# Side-chain swaps in a nanobody against a DUF2786 protein

The target is a DUF2786 domain-containing protein from Acetobacteraceae.

Target sequence: MRANDAAKLARVLALLGSDQDGERAAAALAAHRLMHRLGLTWDDVLMAKPEAEPARPVPPPPDLLGAVESRLRQAQRENEDLRRSIAQLRRRLEATIQRPPRRDEDD

Starting nanobody, numbered sequentially along the chain: EVQLVESGGGQVETGGSLRLSCQASGSTSSIIFTAWFRQRPGKEREFVATILGDDDGPTYGSSVKGRFTISRDNAKSTVYLQMNSLKPEDTAVYYCYALTDDDRSWGQGTQVTVSS

Modelled complex:
């Protein structure tokens, strides 16, 4: 919900404190229409949790392009590491297969 | 702040029609909703109709639904109440009302009298 829309809703809901039945009725109808326009339910507004956990600050999210580039770089590094590991394992396997005959048996 | 001026009241026979106007001046872009209320003799002010600042879907009290139409002309900063099929029970002072970001405003009222 945008901050401007939340402020408007709060102003409308404040009228529910009016001593006049008519003002409370107008407030209820305006709030209903406003929620409909926003595509929200009262559960969305009243049961929503803050986006961040309340006990600790949440760092600002990176921009979307920056986040995708970071994940791409991470995936590329992981790919390079895995390729290096495969090459090392292949060299070890190749050395084991071509290992010279055991001298204990020959001598 | 917003000032509201009603016009269009008067006397009409049962079954007749009347159109009320509410012209807003001042900080009109801050209006969240506009409404019409009425005060019938011996009664408290009661809700009649409301319209959001940029919503074309108005809402009505049950006693006037189907007979009254609220509309808005943003170029003139004016809200209208078209009252059709009027009944003696509709006799009242009709008030324009606006809720803004900071405050609420009432017009001075315009008398509507429906004779038998």

All structures and binding effects described here are computed predictions, not laboratory measurements.

## The CDR2 and CDR3 loops

The first design, Asp54→Glu + Asp102→Tyr, leaves predicted affinity about the same. In the nanobody's CDR2, Asp54 forms a salt bridge with the target's Arg37, and the longer Glu keeps it while also reaching the target's Lys8. In CDR3, position 102 only grazes the target's Arg11 as either Asp or Tyr. The added salt bridge brings no evident gain, so the starting nanobody remains the parent, the best design so far and the base for the next swaps.

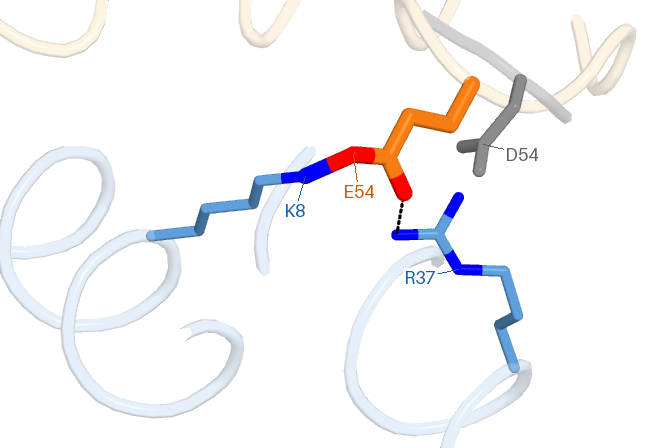
Asp54→Glu beside the target's Lys8 and Arg37, with the old side chain gray, the new one orange and target residues blue. Throughout, dashed lines are the polar contacts of just the one model drawn; the description keeps to bonds found in a majority of the models.

Leu99→Trp + Asp103→Ile + Arg104→Asp, all in CDR3, is predicted to bind far worse. In the parent, Leu99 rests against the target's Arg11, Val12 and Leu15, Asp103 brushes Arg11, and Arg104 pairs with the target's Glu23. The variant cannot be placed reliably, so its contacts are unknown. Putting an acid opposite Glu23 is a plausible cause, as is the bulk of Trp, but the swaps cannot be separated.

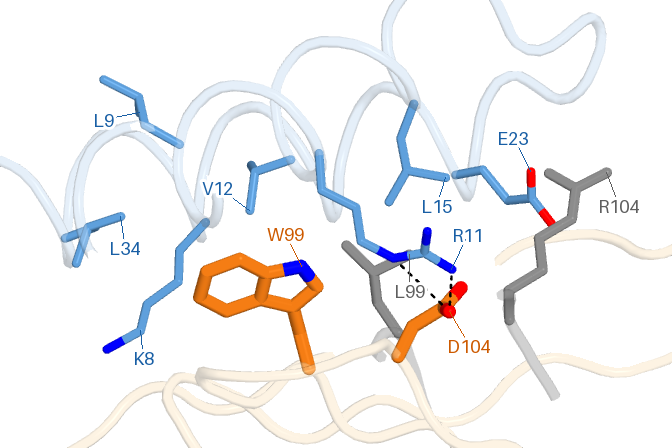
Leu99→Trp and Arg104→Asp, with target residues including Arg11, Val12, Leu15 and Glu23.

## CDR2 and the target's Leu29, Arg33 and Arg37

Thr59→Ser is predicted to boost binding. Both side chains lie against the target's Leu29, and the nanobody's Asp55 actually loses its salt bridge to the target's Arg33, so the contacts do not explain the gain. Ser lacks the methyl branch of Thr and may simply fit more easily. This design becomes the parent.

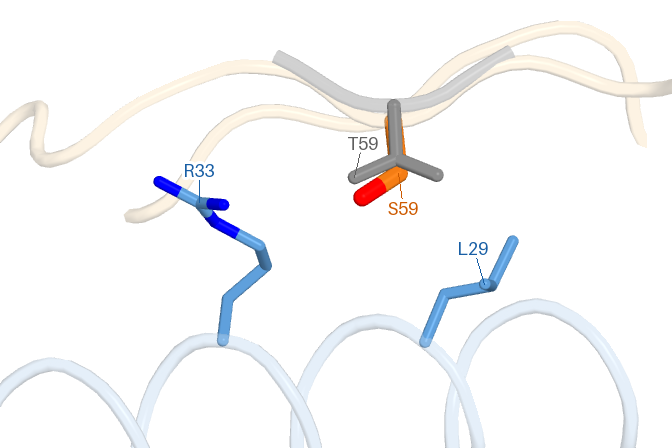
Thr59→Ser near the target's Leu29 and Arg33.

With Asp54→Glu alone, predicted affinity holds steady. Glu again bridges to both Lys8 and Arg37 of the target, where Asp reaches only Arg37. Salt bridges between flexible surface side chains often add little, because water competes for the charges, and that may apply here. The parent keeps Asp54.

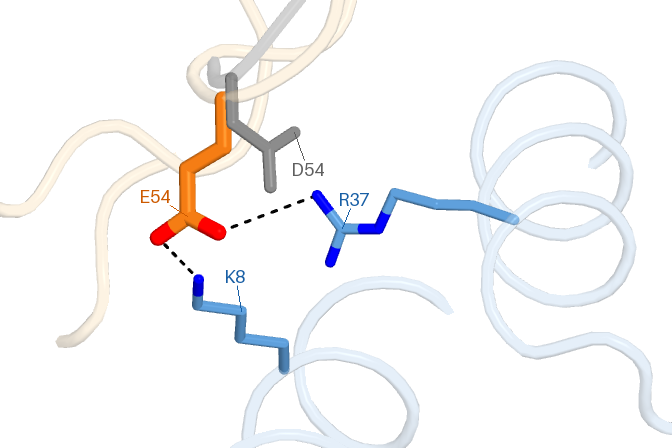
Asp54→Glu with the target's Lys8 and Arg37, the old binder overlaid on the new pose.

Asp56→Trp + Ser59→Thr + Arg104→Ile is predicted to diminish binding sharply, and no dependable complex emerges. In the parent, Asp56 leans on the target's Arg37, Ser59 meets Leu29, and Arg104 touches Leu15 while pairing with Glu23. Ile cannot supply that charge. Both designs that replace Arg104 fare badly, which suggests that its salt bridge matters, although each carries other swaps.

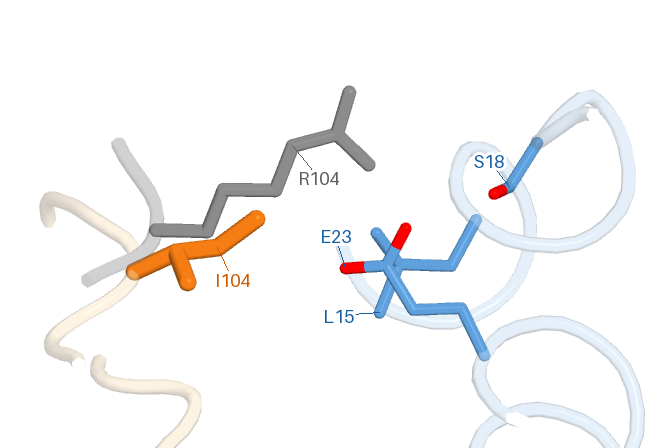
Arg104→Ile with the target's Leu15, Ser18 and Glu23.

For Ile32→Tyr + Asp54→Tyr, predicted affinity falls steeply. Ile32, in CDR1, sits against the target's Lys8 and Arg11, and Tyr extends this contact to Val12. Tyr54 gives up the Arg37 salt bridge and finds no stable partner. Elsewhere, the nanobody's Thr50 settles against the target's Leu29 while framework Phe47 leaves Ala25. The larger rings may shift the nanobody on the target, though either could be responsible.

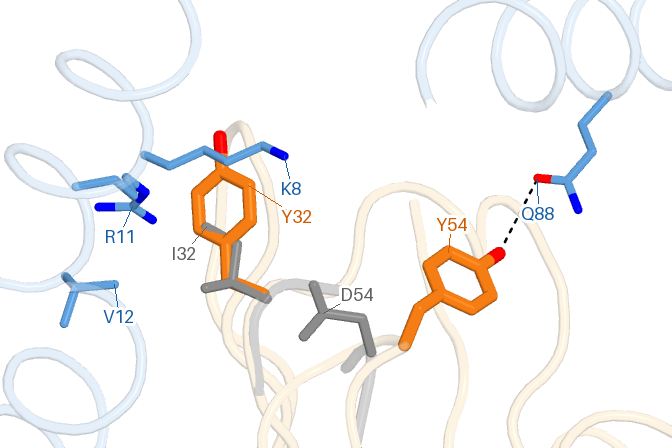
Ile32→Tyr and Asp54→Tyr with target residues including Lys8, Arg11 and Val12, the old binder overlaid on the new pose.

Asp54→Glu + Gly57→Pro + Ser59→Thr is predicted to bind worse. Gly57 hardly meets the target's Arg33, whereas Pro lies against it and makes a backbone hydrogen bond. Thr59 stays on Leu29 and also hydrogen-bonds to Arg33. Glu54, however, has no lasting contact, and the nanobody's Asp56 pairs with Arg37 instead. Proline may reshape the loop, or the return of Thr59 may be the cost. Either way, new hydrogen bonds do not guarantee a better design.

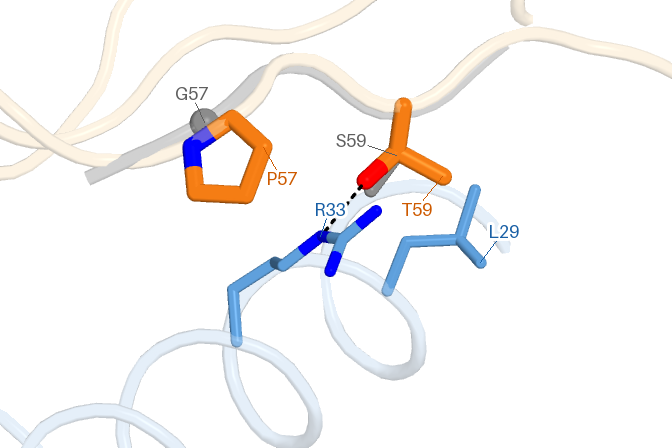
Ser59→Thr and Gly57→Pro with the target's Leu29 and Arg33.

Asp54→Gln makes no appreciable difference to predicted binding, and the parent stands. The neutral amide loses the salt bridge and only skims the target's Arg37. Since Asp, Glu and Gln perform alike as single variants, a negative charge at position 54 appears dispensable.

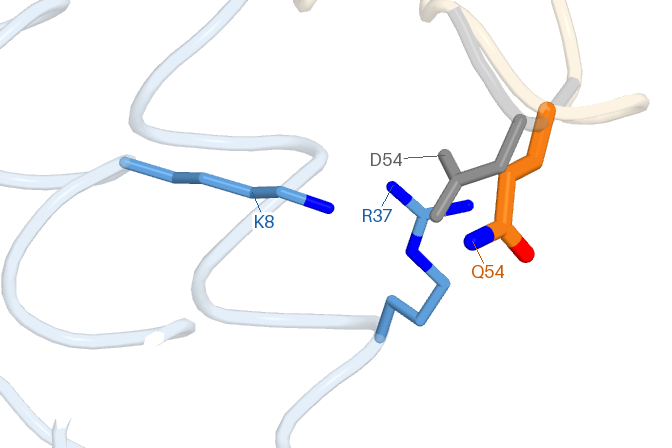
Asp54→Gln near the target's Lys8 and Arg37.

Predicted affinity is also essentially unchanged by Asp56→Thr. Thr makes less contact with the target's Arg37 than Asp does, while the nanobody's Asp54 moves against Arg37 and its Leu52 meets the target's Leu34. These neighbors may compensate, or position 56 may contribute little to begin with. The swap is not kept.

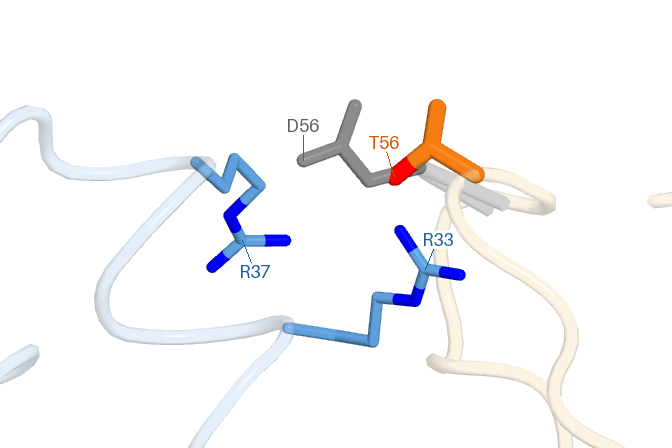
Asp56→Thr near the target's Arg33 and Arg37.

Ser59→Thr + Asp102→Tyr is predicted to diminish binding. The contacts offer no explanation: position 59 still meets the target's Leu29, and position 102 still grazes Arg11. Thr59 is the likelier cause, since it reverses a swap that helps on its own, whereas Tyr102 appears in an earlier design with no net effect.

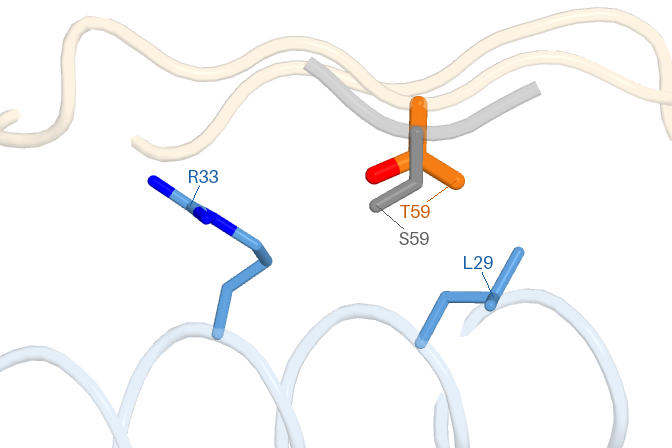
Ser59→Thr beside the target's Leu29 and Arg33.

## Around the target's Arg11 and Arg33

Asp103→Ala is predicted to bind about as well as the parent and is not carried forward. Asp103 makes a backbone hydrogen bond to the target's Arg11, while Ala is left with only a glancing contact. Neither that bond nor the acidic side chain seems essential.

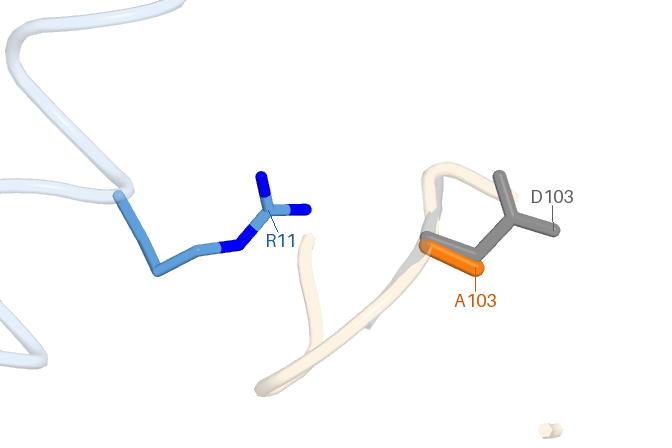
Asp103→Ala beside the target's Arg11.

With Gly57→Tyr + Asp101→Tyr, predicted affinity rises. In CDR2, Tyr57 lies against the target's Arg33, which Gly scarcely reaches. In CDR3, Tyr101 keeps the backbone hydrogen bond to the target's Arg11 and adds contact with Lys8. The nanobody's Asp55 also regains its Arg33 salt bridge, and Leu52 meets the target's Leu34. Aromatic rings suit the long, partly nonpolar side chains of Arg and Lys, which may explain the gain, although neither swap is tested alone. Both pass into the new parent.

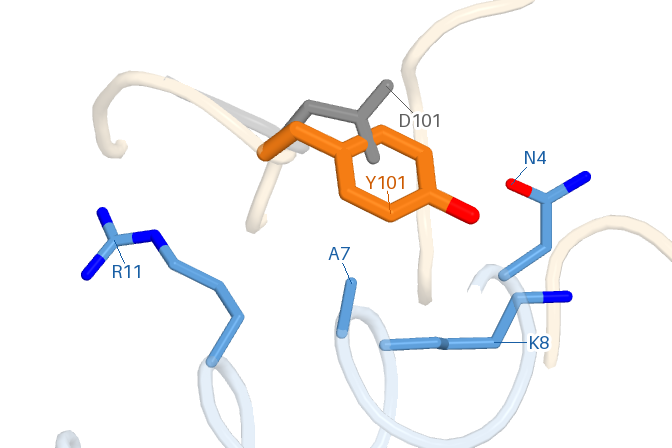
Asp101→Tyr with the target's Asn4, Ala7, Lys8 and Arg11.

Asp103→Thr leaves predicted binding level with this parent, so Asp stays. The backbone hydrogen bond to the target's Arg11 survives, as is reasonable for a bond that does not use the nanobody's side chain. Together with the Ala result, this suggests that position 103 tolerates small replacements.

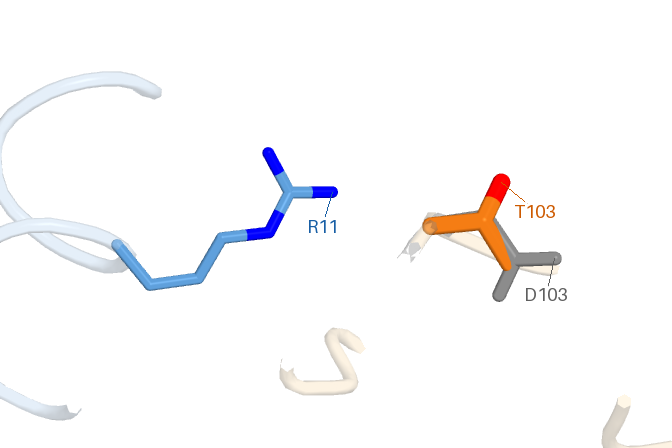
Asp103→Thr beside the target's Arg11.

## CDR1, CDR2 and CDR3 along the target's helices

Phe33→Ile + Leu52→Val is predicted to bind much worse. Phe33, in CDR1, spans the target's Leu15, Ala26 and Ala30, whereas Ile keeps Ala30 and picks up Val12 but loses Leu15 and Ala26. In CDR2, Val52 retains the target's Ala30 and Leu34 but loses the contact that Leu makes with Arg33. Both replacements are hydrophobic yet smaller, so the pair probably leaves this nonpolar patch underfilled.

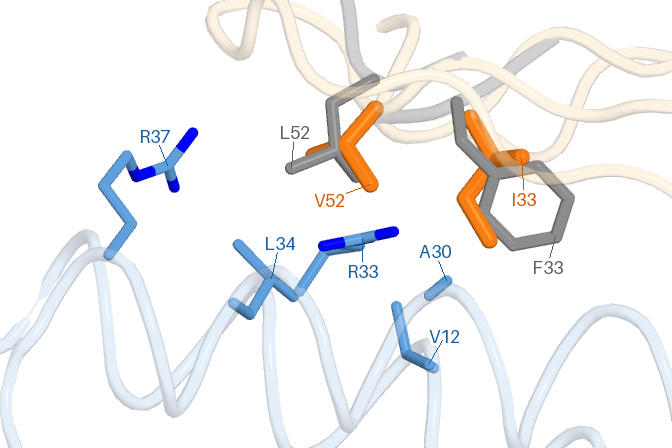
Phe33→Ile and Leu52→Val with the target's Val12, Ala30, Arg33, Leu34 and Arg37, the old binder overlaid on the new pose.

Predicted affinity falls a long way with Ile32→Gln + Tyr57→Gln + Asp102→Gln, and the variant's position on the target is uncertain. In the parent, Ile32 lies along the target's Lys8 and Arg11, Tyr57 covers Arg33, and Asp102 is marginal. Polar, flexible Gln may be a poor substitute for the first two surfaces, though no single swap can be blamed.

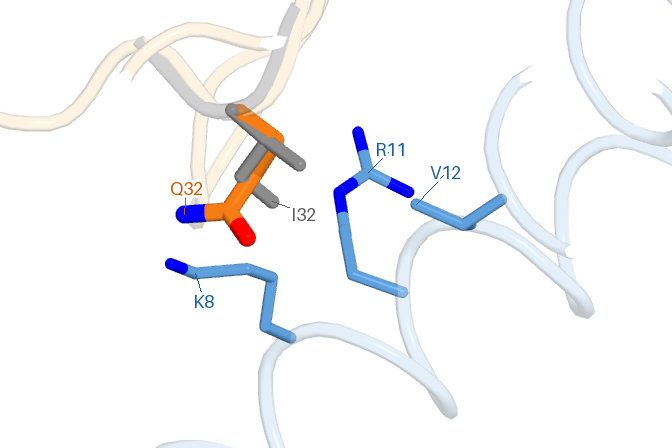
Ile32→Gln with the target's Lys8, Arg11 and Val12, the variant overlaid on the earlier design's pose.

Asp54→Glu + Ser59→Thr + Tyr101→Asn is predicted to diminish binding. Glu54 keeps the salt bridges that Asp now makes to the target's Lys8 and Arg37, and Thr59 stays on Leu29. Asn101 preserves the backbone bond to Arg11 but loses the ring's contact with Lys8. The nanobody's Phe47 and Leu52 also slip off the target's Ala25 and Ala30, respectively. Since Glu54 alone is neutral in an earlier parent, suspicion falls on Thr59, the loss of Tyr101, or both.

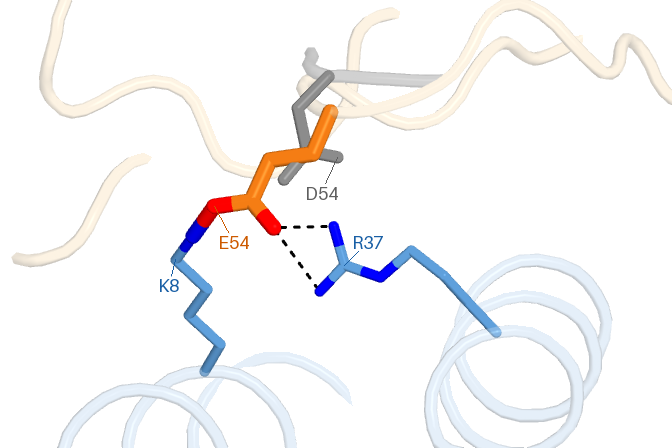
Asp54→Glu with the target's Lys8 and Arg37, the old binder overlaid on the new pose.

Ser30→His + Thr50→Tyr + Leu99→Tyr is predicted to boost binding. Position 30, in CDR1, has no lasting target contact before or after. In CDR2, Thr50 only brushes the target's Leu29, while Tyr lies across Leu29 and Ala30. In CDR3, Tyr99 gives up the target's Val12 but stays against Arg11 and Leu15 and adds hydrogen bonding to Arg11, including its backbone. The nanobody's Asp55 gains a salt bridge to Arg37, while Phe47 and Leu52 lose the target's Ala25 and Ala30.

The tyrosines are the likely contributors, though neither is isolated. Position 99 evidently has room for a ring, so the earlier result with Trp may reflect its greater size or its companion swaps. All three swaps are kept.

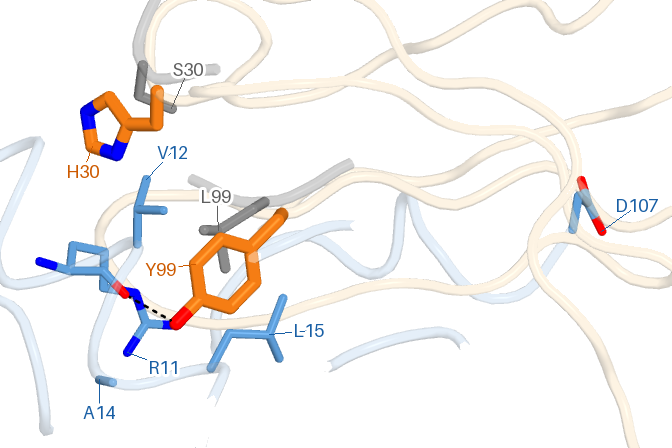
Leu99→Tyr and Ser30→His, with target residues including Arg11, Val12, Ala14 and Leu15.

## The whole interface

This last design is the best overall. It carries Ser30→His + Thr50→Tyr + Gly57→Tyr + Thr59→Ser + Leu99→Tyr + Asp101→Tyr and is predicted to bind far better than the starting nanobody, with a confidently modelled interface.

Final sequence: EVQLVESGGGQVETGGSLRLSCQASGSTSHIIFTAWFRQRPGKEREFVAYILGDDDYPSYGSSVKGRFTISRDNAKSTVYLQMNSLKPEDTAVYYCYAYTYDDRSWGQGTQVTVSS

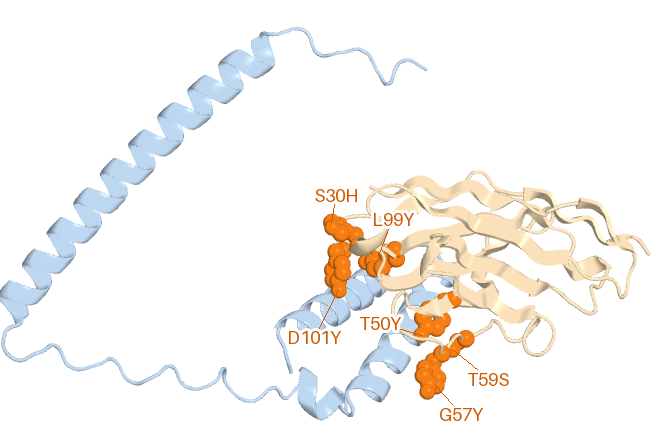
The final complex, with the target pale blue, the nanobody pale orange and side chains that differ from the start as orange spheres.

## What this target wants from a binder

The predictions favor substantial hydrophobic and aromatic side chains over the target's helical surface. The nanobody's Phe33 covers Leu15, Ala26 and Ala30, its Tyr50 covers Leu29 and Ala30, and its Leu52 reaches Arg33 and Leu34. Framework Phe37 and Phe47, never varied here, extend the contact around the target's Gly22. Beside the target's Leu29, small Ser is preferred to Thr at position 59.

Around the target's basic residues, the predictions favor side-chain packing and hydrogen bonds over extra salt bridges. Tyr57 lies against the target's Arg33, while Ile32, Tyr99 and Tyr101 engage its Lys8 and Arg11 region, supported by CDR3 backbone bonds to Arg11. The charge that seems most worth keeping is the nanobody's Arg104, which joins Tyr97 and Trp106 around the target's Glu23. Positions 54, 56 and 103 accept modest changes with no predicted benefit.

The changes to avoid are restoring Thr59 and, on evidence from combined swaps only, shrinking Phe33 and Leu52, removing Arg104, replacing Ile32 with Tyr or Gln, and trading Tyr57 or Tyr101 for an amide side chain.